The target is RlpA, a probable endolytic peptidoglycan transglycosylase from an Acidobacteriota bacterium.

Target sequence, possibly one domain of the protein: MVGIGLVLSATIPTVYAAQQVAGHPSVLDTQIGDATLYAARFEGRKTASGLIFEGDKAMAAHRTYPFGTVVRVTYLRNRRSVTVVIVDRGPYGKNRQEGAIIDLSPVAAKRLGMLRVGQARVKLEVLAWGNGKYLN

Starting nanobody, numbered sequentially like the target: QVQLQESGGGLVQAGGSLRLSCAASGSLSSFVSMGWYRQAPGKQRELVAVIIYDVALYADSVKGRFTISRDNAKNTVYLQMDSLRPEDTAVYYCNARSWRDPNVNYWGQGTQVTVSS

Co-folded model of the target and the binder:
Amino acid sequence: MVGIGLVLSATIPTVYAAQQVAGHPSVLDTQIGDATLYAARFEGRKTASGLIFEGDKAMAAHRTYPFGTVVRVTYLRNRRSVTVVIVDRGPYGKNRQEGAIIDLSPVAAKRLGMLRVGQARVKLEVLAWGNGKYLN
Amino acid sequence: QVQLQESGGGLVQAGGSLRLSCAASGSLSSFVSMGWYRQAPGKQRELVAVIIYDVALYADSVKGRFTISRDNAKNTVYLQMDSLRPEDTAVYYCNARSWRDPNVNYWGQGTQVTVSS
């Protein structure tokens, strides 16, 4: 299996020189799909990275992105964005079958304006890959 | 090119507190992550705490006792260490990764923290 196969499909010239925020590189990978919200019962539970889930932090779950990966999430309907860190695996099960590609903490979902609806069509943009050193 | 300078280490009694500082030679917005590692004699360097973008992460051994924070105006990252234990004795190193070269780690020279019982 080629590492993160979706990276290979991103051959567009996203390497243009314009920085979107000072010090950020160009976008390294892009996905479109649905975001869902972490349930309240996950507060304080250990995530797949070994880190504790905290709903007031901009934490997220993704099936394949390395832990520590920094992702900008844009809600396509309202164009709001939030930047999150991947700390967990998922979504799985029914949410995956319905098109979810990322689970967001409550604070991240609130910043996007998706807290009420609980599921939103989003664009993911990888800003930096995780390096694995943050796993315990 | 990136220079990190730690300060604030020293000797403290168990149960006490220290605050470490890491001053960076440039804007903190240029870093994807900044954090603290520690190394005790004869041990491997281990993660203590890191801020990745806007999210603080902690090793299990320090969670609830240590707090990482940053002051962008001063280009400084802090580690507040409360309820210190003798096993926290180590050299503490500041670490950073820039957005420009995210595979390259920058390290400070280290600051000694000694916790006596």
């Amino acid at each position: 299996m080629v590492g993160i196969g979706l990276v290979l499909s991103a051959t567009i010239p996203t390497v243009y020189a314009a920085q979107q925020v000072a010090g950020h590189p160009s976008v390294l990978d892009t996905q479109i799909g649905d975001a869902t919200l972490y349930a309240a019962r996950f507060e304080g539970r250990k995530t797949a990275s070994g880190l504790i889930f905290e709903g007031d932090k901009a934490m997220a779950a993704h099936r394949t992105y390395p832990f520590g990966t920094v992702v900008r999430v844009t809600y396509l309907r309202n164009r709001r964005s939030v930047t999150v860190v991947i700390v967990d695996r998922g979504p799985y099960g029914k949410n995956r079958q319905e098109g979810a590609i990322i689970d967001l903490s409550p604070v991240a979902a609130k910043r996007l304006g998706m807290l009420r609806v609980g599921q939103a069509r989003v664009k993911l943009e990888v800003l930096a890959w995780g390096n694995g050193k943050y796993l315990n | 090119q990136v220079q990190l300078q730690e300060s604030g280490g020293g000797l403290v009694q168990a149960g006490g507190s220290l605050r470490l500082s890491c001053a960076a030679s440039g804007s903190l917005s240029s870093f994807v992550s900044m954090g603290w590692y520690r190394q005790a004699p004869g041990k491997q360097r281990e993660l203590v705490a890191v801020i990745i973008y806007d999210v603080a992460l902690y090793a299990d051994s320090v969670k609830g006792r240590f707090t990482i924070s940053r002051d962008n105006a001063k280009n400084t990252v802090y580690l507040q260490m409360d309820s210190l234990r003798p096993e926290d004795t180590a050299v503490y190193y500041c670490n950073a990764r820039s957005w420009r070269d995210p595979n390259v780690n920058y390290w400070g020279q280290g600051t000694q923290v000694t916790v006596s019982s």

All structures and outcomes described here are computed, and none is measured.

## Round 1: S33V

S33V replaces the binder's Ser33, a CDR1 residue that only grazes the target's Tyr134. Carrying this substitution, the predicted complex appears far less stable than the baseline, which for now remains the starting design. The variant finds no dependable placement on the target. The position may need a small or polar side chain, but so faint a contact does not explain the loss.

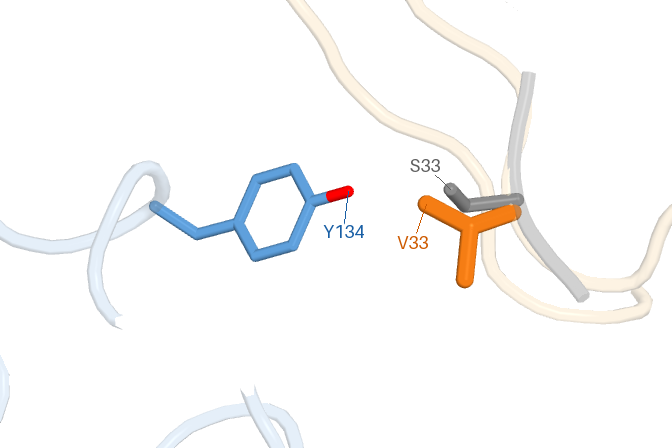
S33V beside target Tyr134, with the variant laid onto the baseline pose; the old side chain is gray, the new one orange and the target's residues blue. Here and below, any dashes link polar atoms that lie close in one sampled model; the text goes by what most predictions agree on, which may be fewer bonds.

## Round 2: L57E

The binder's Leu57, in CDR2, rests against the target's Leu51 and Val87. The binder with L57E is expected to bind far less avidly than the baseline, and the substitution is dropped. No reliable binding mode emerges. A carboxylate among these hydrocarbon side chains would probably give up its water without finding a polar partner.

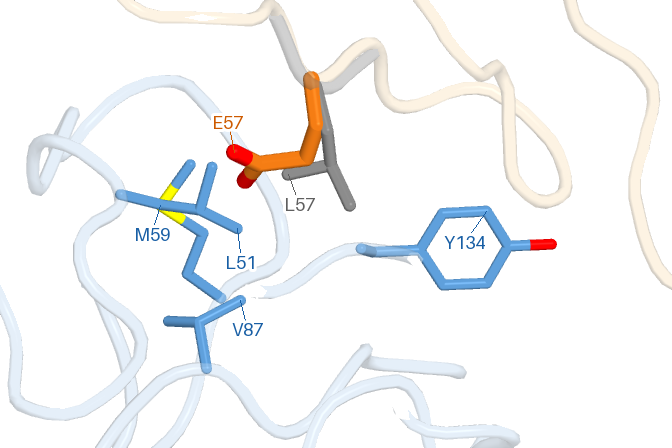
L57E laid onto the baseline pose, with target Leu51, Met59, Val87 and Tyr134.

## Round 3: D54E

The binder's Asp54, also in CDR2, has no lasting contact with the target. Grafting D54E onto the baseline greatly improves its predicted grip, and this variant becomes the baseline.

The new glutamate has no lasting contact either. Elsewhere, the binder's Tyr58 gains a main-chain hydrogen bond with the backbone of target Ile52, while framework residues Leu47 and Asp60 settle against target Leu51 and Ile52, respectively. The benefit seems indirect: the longer side chain, with the same charge, may let CDR2 seat differently.

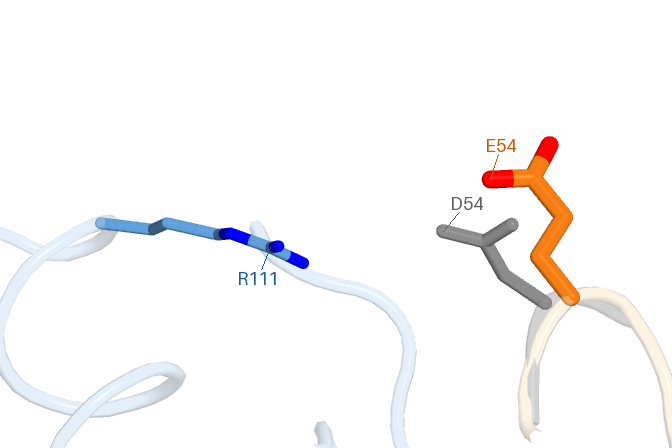
D54E shown with target Arg111.

## Round 4: Y53A

Y53A removes the ring of the binder's Tyr53, a CDR2 residue lying against Val70 and Thr83 in the target's strands. The variant is predicted to bind much more loosely than the baseline and is set aside.

Alanine keeps Val70 but loses Thr83, and the binder moves. Two recent gains disappear: binder Leu47 leaves target Leu51, and binder Tyr58 loses its backbone bond to target Ile52. A methyl group is probably too small to cover this surface and hold the loop in place.

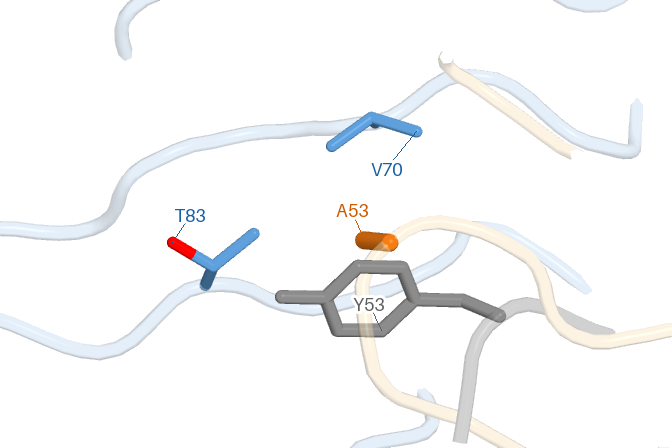
Y53A with target Val70 and Thr83.

## Round 5: S29L

Ser29, in the binder's CDR1, makes no persistent contact with the target. Versus the baseline, the S29L variant is probably the stronger binder, according to the prediction, and it is carried forward along with D54E.

The leucine brushes the target's helical Ala22, and Trp99 in the binder's CDR3 comes against target Gly23. A little extra nonpolar surface may steady this edge of the interface, although the direct contact is light.

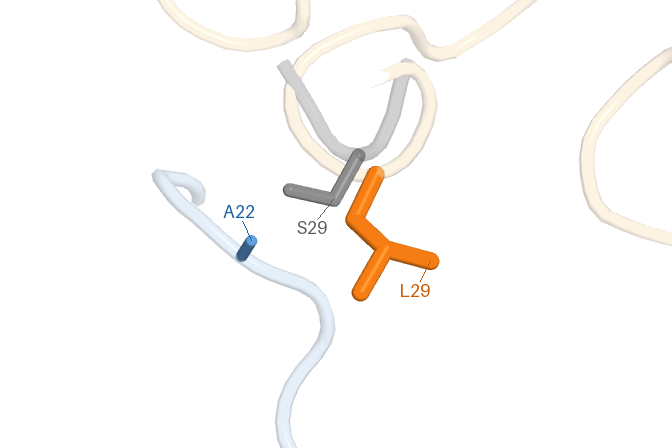
S29L with target Ala22.

## Round 6: R97L

The binder's Arg97, in CDR3, forms hydrogen bonds to the target's Tyr134 and to the backbone of its Trp129. Carrying R97L, the modelled complex appears far less stable, so the baseline stands.

The variant has no convincing position on the target. Leucine lacks both the reach and the hydrogen-bond donors of arginine, and losing those polar links plausibly unmoors CDR3.

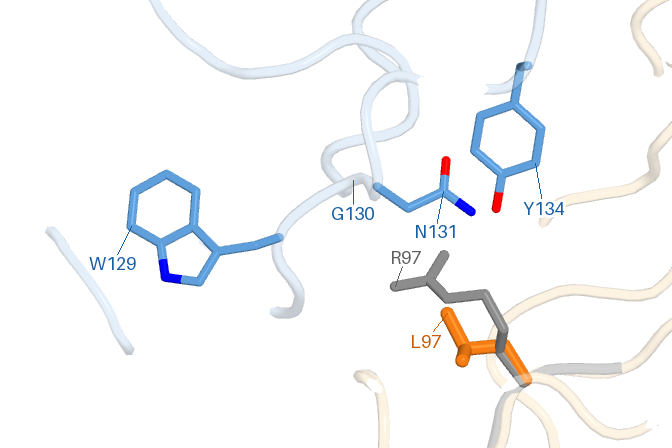
R97L laid onto the baseline pose, with target Trp129, Gly130, Asn131 and Tyr134.

## Round 7: Y53L

Y53L puts an aliphatic side chain where the binder's Tyr53 meets target Val70 and Thr83. This binder is predicted to bind far less avidly than the baseline and is not kept.

Leucine still touches both residues, yet binder Leu57 loses target Val87, and the backbone bond between binder Tyr58 and target Ile52 breaks. As with alanine, the damage spreads along CDR2, suggesting that the flat ring helps position the loop in a way that hydrophobicity alone cannot.

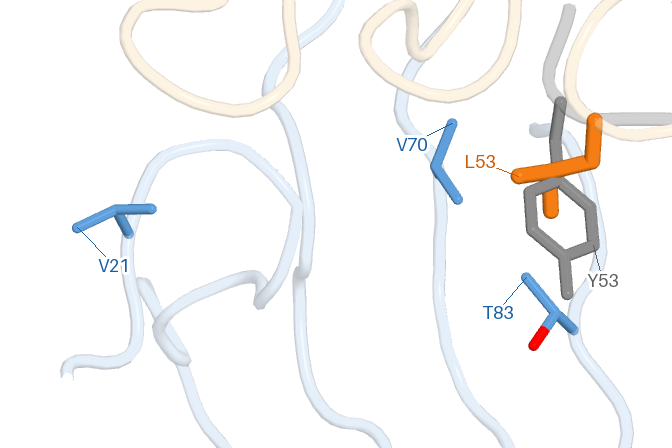
Y53L with target Val21, Val70 and Thr83.

## Round 8: V50R

The binder's Val50, at the start of CDR2, sits against target Tyr134. Grafting V50R onto the baseline greatly loosens its computed grip, and valine stays.

The arginine only skims Tyr134, and the binder changes position. Its Ile52, Val55 and Leu57 lose their contacts with the target's Tyr134, Ala58 and Met59, respectively. A long, charged side chain probably cannot fit this nonpolar cluster without prying its neighbors away.

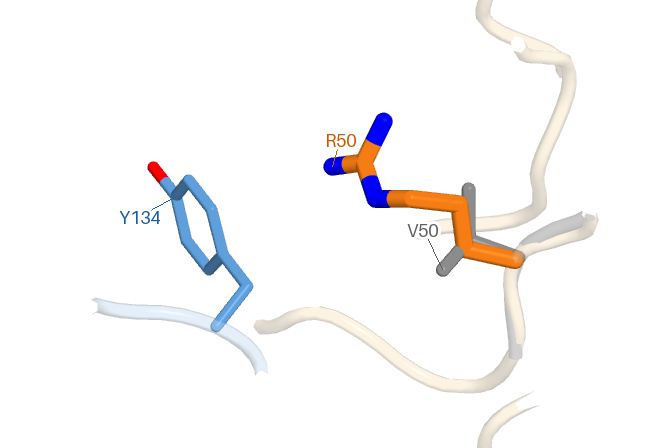
V50R with target Tyr134, the old binder laid onto the new pose.

## Round 9: S30E

Ser30, in the binder's CDR1, lightly touches target Ala22. With S30E, the nanobody is expected to bind more loosely than the baseline, which is retained.

The glutamate finds no regular partner, and the binder sits differently. Alanine offers nothing to complement a negative charge, though the loss of such a marginal contact hardly accounts for the result.

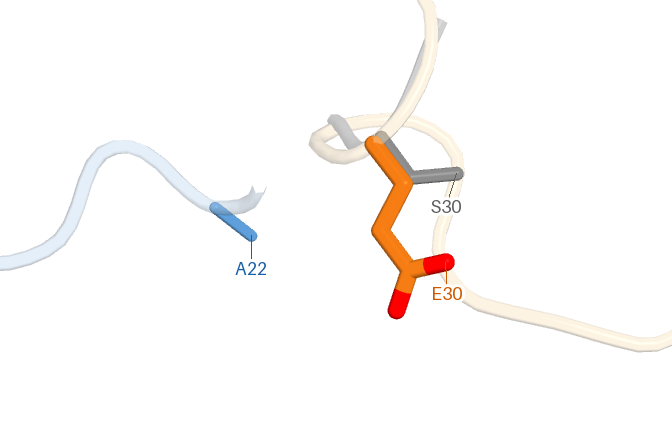
S30E with target Ala22.

## Round 10: A56G

The binder's Ala56, in CDR2, makes glancing contact with the target's Glu54, Lys57 and Met59. Versus the baseline, the A56G variant is probably the weaker binder in the model, and it goes no further.

Glycine retains only a faint touch on target Glu54, and binder Tyr58 loses its backbone bond to target Ile52. Removing the methyl group frees the main chain, which may make this stretch harder to hold in its binding conformation.

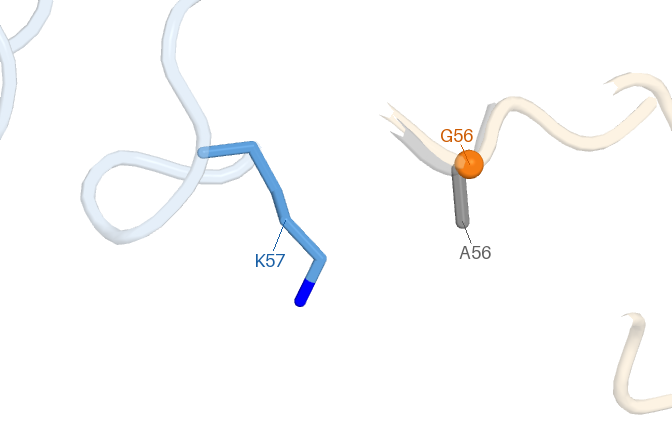
A56G with target Lys57.

## Round 11: L57I

L57I swaps the binder's Leu57 for its isomer, at a site now formed by target Leu51, Met59 and Val87. Carrying the substitution, the predicted complex appears much less stable, and the baseline is unchanged.

Isoleucine keeps Leu51 but trades Met59 and Val87 for target Leu135. The backbone bond from neighboring binder Tyr58 to target Ile52 is lost again. Size and hydrophobicity are nearly unchanged, so shape is the likely cause: isoleucine branches closer to the main chain and fills the space differently.

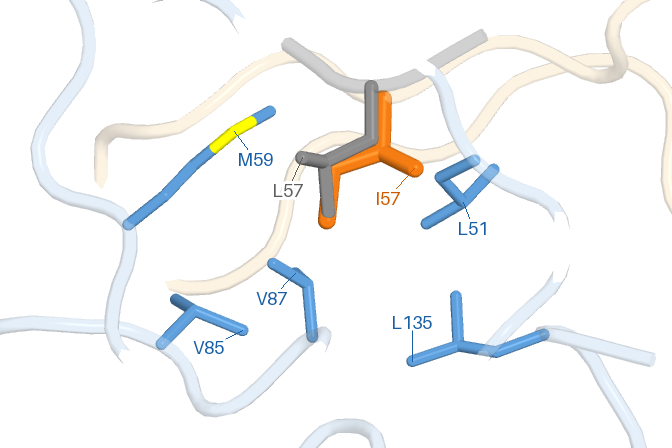
L57I with target Leu51, Met59, Val85, Val87 and Leu135.

## Round 12: Y53F

Y53F removes only the hydroxyl from the binder's Tyr53, whose ring covers target Val70 and Thr83. The binder with this substitution should bind less avidly than the baseline, by the computed estimate, so tyrosine remains.

Phenylalanine holds Thr83 but exchanges Val70 for target Val21. The penalty is milder than with alanine or leucine, suggesting that the ring does much of the work. The hydroxyl may help orient it, although no hydrogen bond to the target is evident.

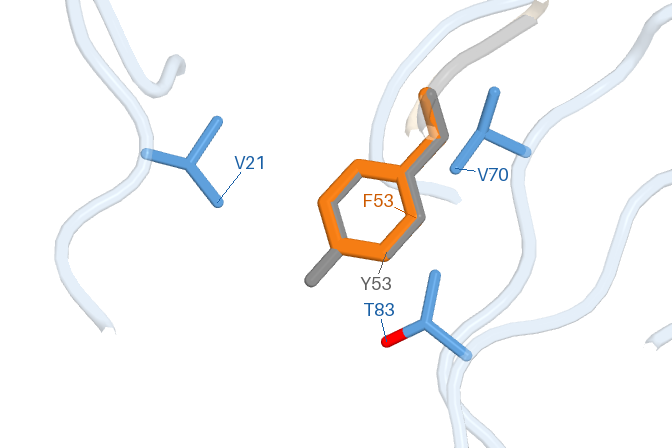
Y53F with target Val21, Val70 and Thr83.

## Round 13: Y58R

The binder's Tyr58, in CDR2, engages the target through its main-chain hydrogen bond with the backbone of Ile52. Grafting Y58R onto the baseline improves its predicted grip, and the substitution joins D54E and S29L in a new baseline.

Arginine preserves that bond and adds a salt bridge to the target's Glu54. The binder's framework Lys63 gives up its own bridge to that glutamate and bonds instead to the backbone of target Gly44, while binder Ala56 gains a backbone hydrogen bond to target Lys57. The gain probably reflects this whole polar rearrangement, since the salt bridge itself merely changes hands.

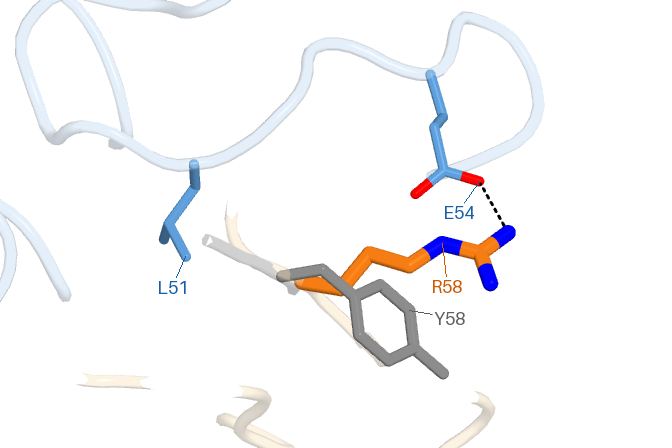
Y58R with target Leu51 and Glu54.

## Round 14: V55L

The binder's Val55, in CDR2, nestles against target Ala58 and Val85. With V55L, binding is predicted to be looser than in the baseline, and the substitution is discarded.

Leucine keeps both partners and also reaches target Lys57, and the binder's Tyr37 gains a hydrogen bond to the backbone of target Tyr134. However, binder Leu57 loses target Val87. The added bulk may nudge Leu57 out of its seat, costing more than the new contacts return.

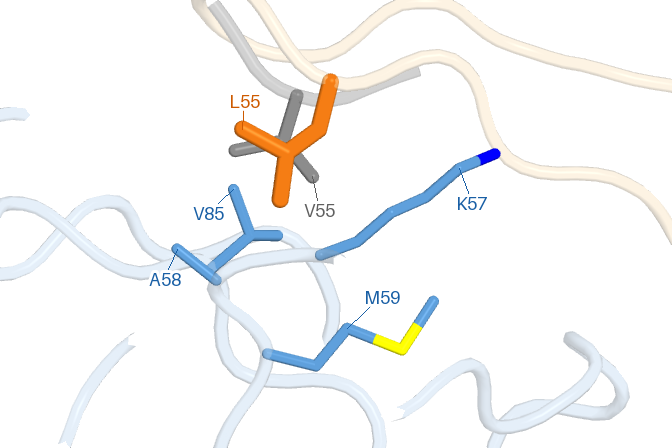
V55L with target Lys57, Ala58, Met59 and Val85.

## Round 15: L57F

L57F places an aromatic ring where the binder's Leu57 meets target Leu51, Met59 and Val87. Versus the baseline, this variant is predicted to be a far weaker binder and is not adopted.

The ring keeps Leu51 but otherwise meets target Gly68, Val85 and Tyr134 as the nanobody reorients. Binder Val32 and Pro102 pick up target Val70 and Ala128, respectively, but binder Ala56 loses its hydrogen bond, and Arg58 loses both its backbone bond and its salt bridge. The ring seems too large for a site that, given the glutamate and isoleucine results, selects for both nonpolar character and shape.

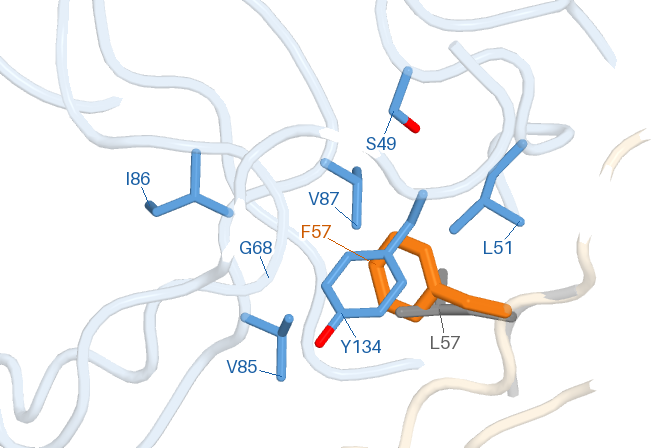
L57F with target Ser49, Leu51, Gly68, Val85, Ile86, Val87 and Tyr134, the old binder laid onto the new pose.

## The resulting design

The best design combines S29L, D54E and Y58R, and is predicted to bind far better than the starting nanobody, with a confidently modelled interface.

Final sequence: QVQLQESGGGLVQAGGSLRLSCAASGSLLSFVSMGWYRQAPGKQRELVAVIIYEVALRADSVKGRFTISRDNAKNTVYLQMDSLRPEDTAVYYCNARSWRDPNVNYWGQGTQVTVSS

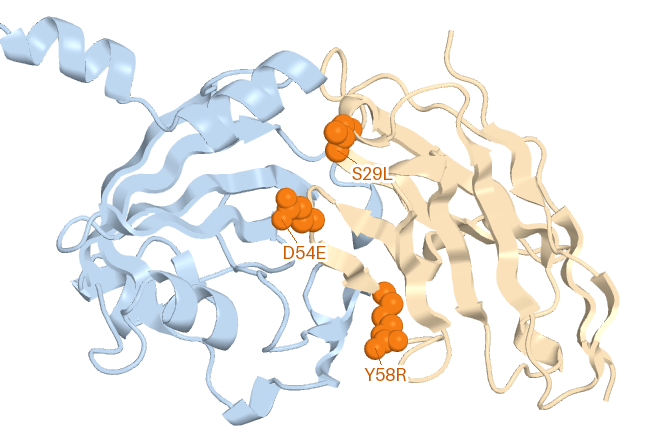
The whole final complex, with the target pale blue, the binder pale orange and the substituted side chains as orange spheres.

The predictions favor a binder centered on a closely fitted CDR2. Its Leu57 meets target Leu51, Met59 and Val87, its Tyr53 covers target Val70 and Thr83, and its compact Val50 and Val55 suit target Tyr134 and the Ala58–Val85 surface, respectively. Beside these, binder Arg58 pairs with target Glu54 and bonds through its main chain to target Ile52, a link missing from several weaker variants. In CDR3, arginine is preferred to leucine at position 97, where it ends up against target Asn131. The binder's Trp99, never varied, lies against target His24, Pro25, Leu127 and Ala128. Glutamate at binder position 54 and leucine at 29 also help, despite little or no direct contact.

The predictions disfavor charge at binder positions 30, 50 and 57, glycine at 56, valine at 33, and loss of the ring or hydroxyl at 53. Even conservative changes of size or branching at 55 and 57 are costly, and in these models new contacts do not make up for unseating CDR2.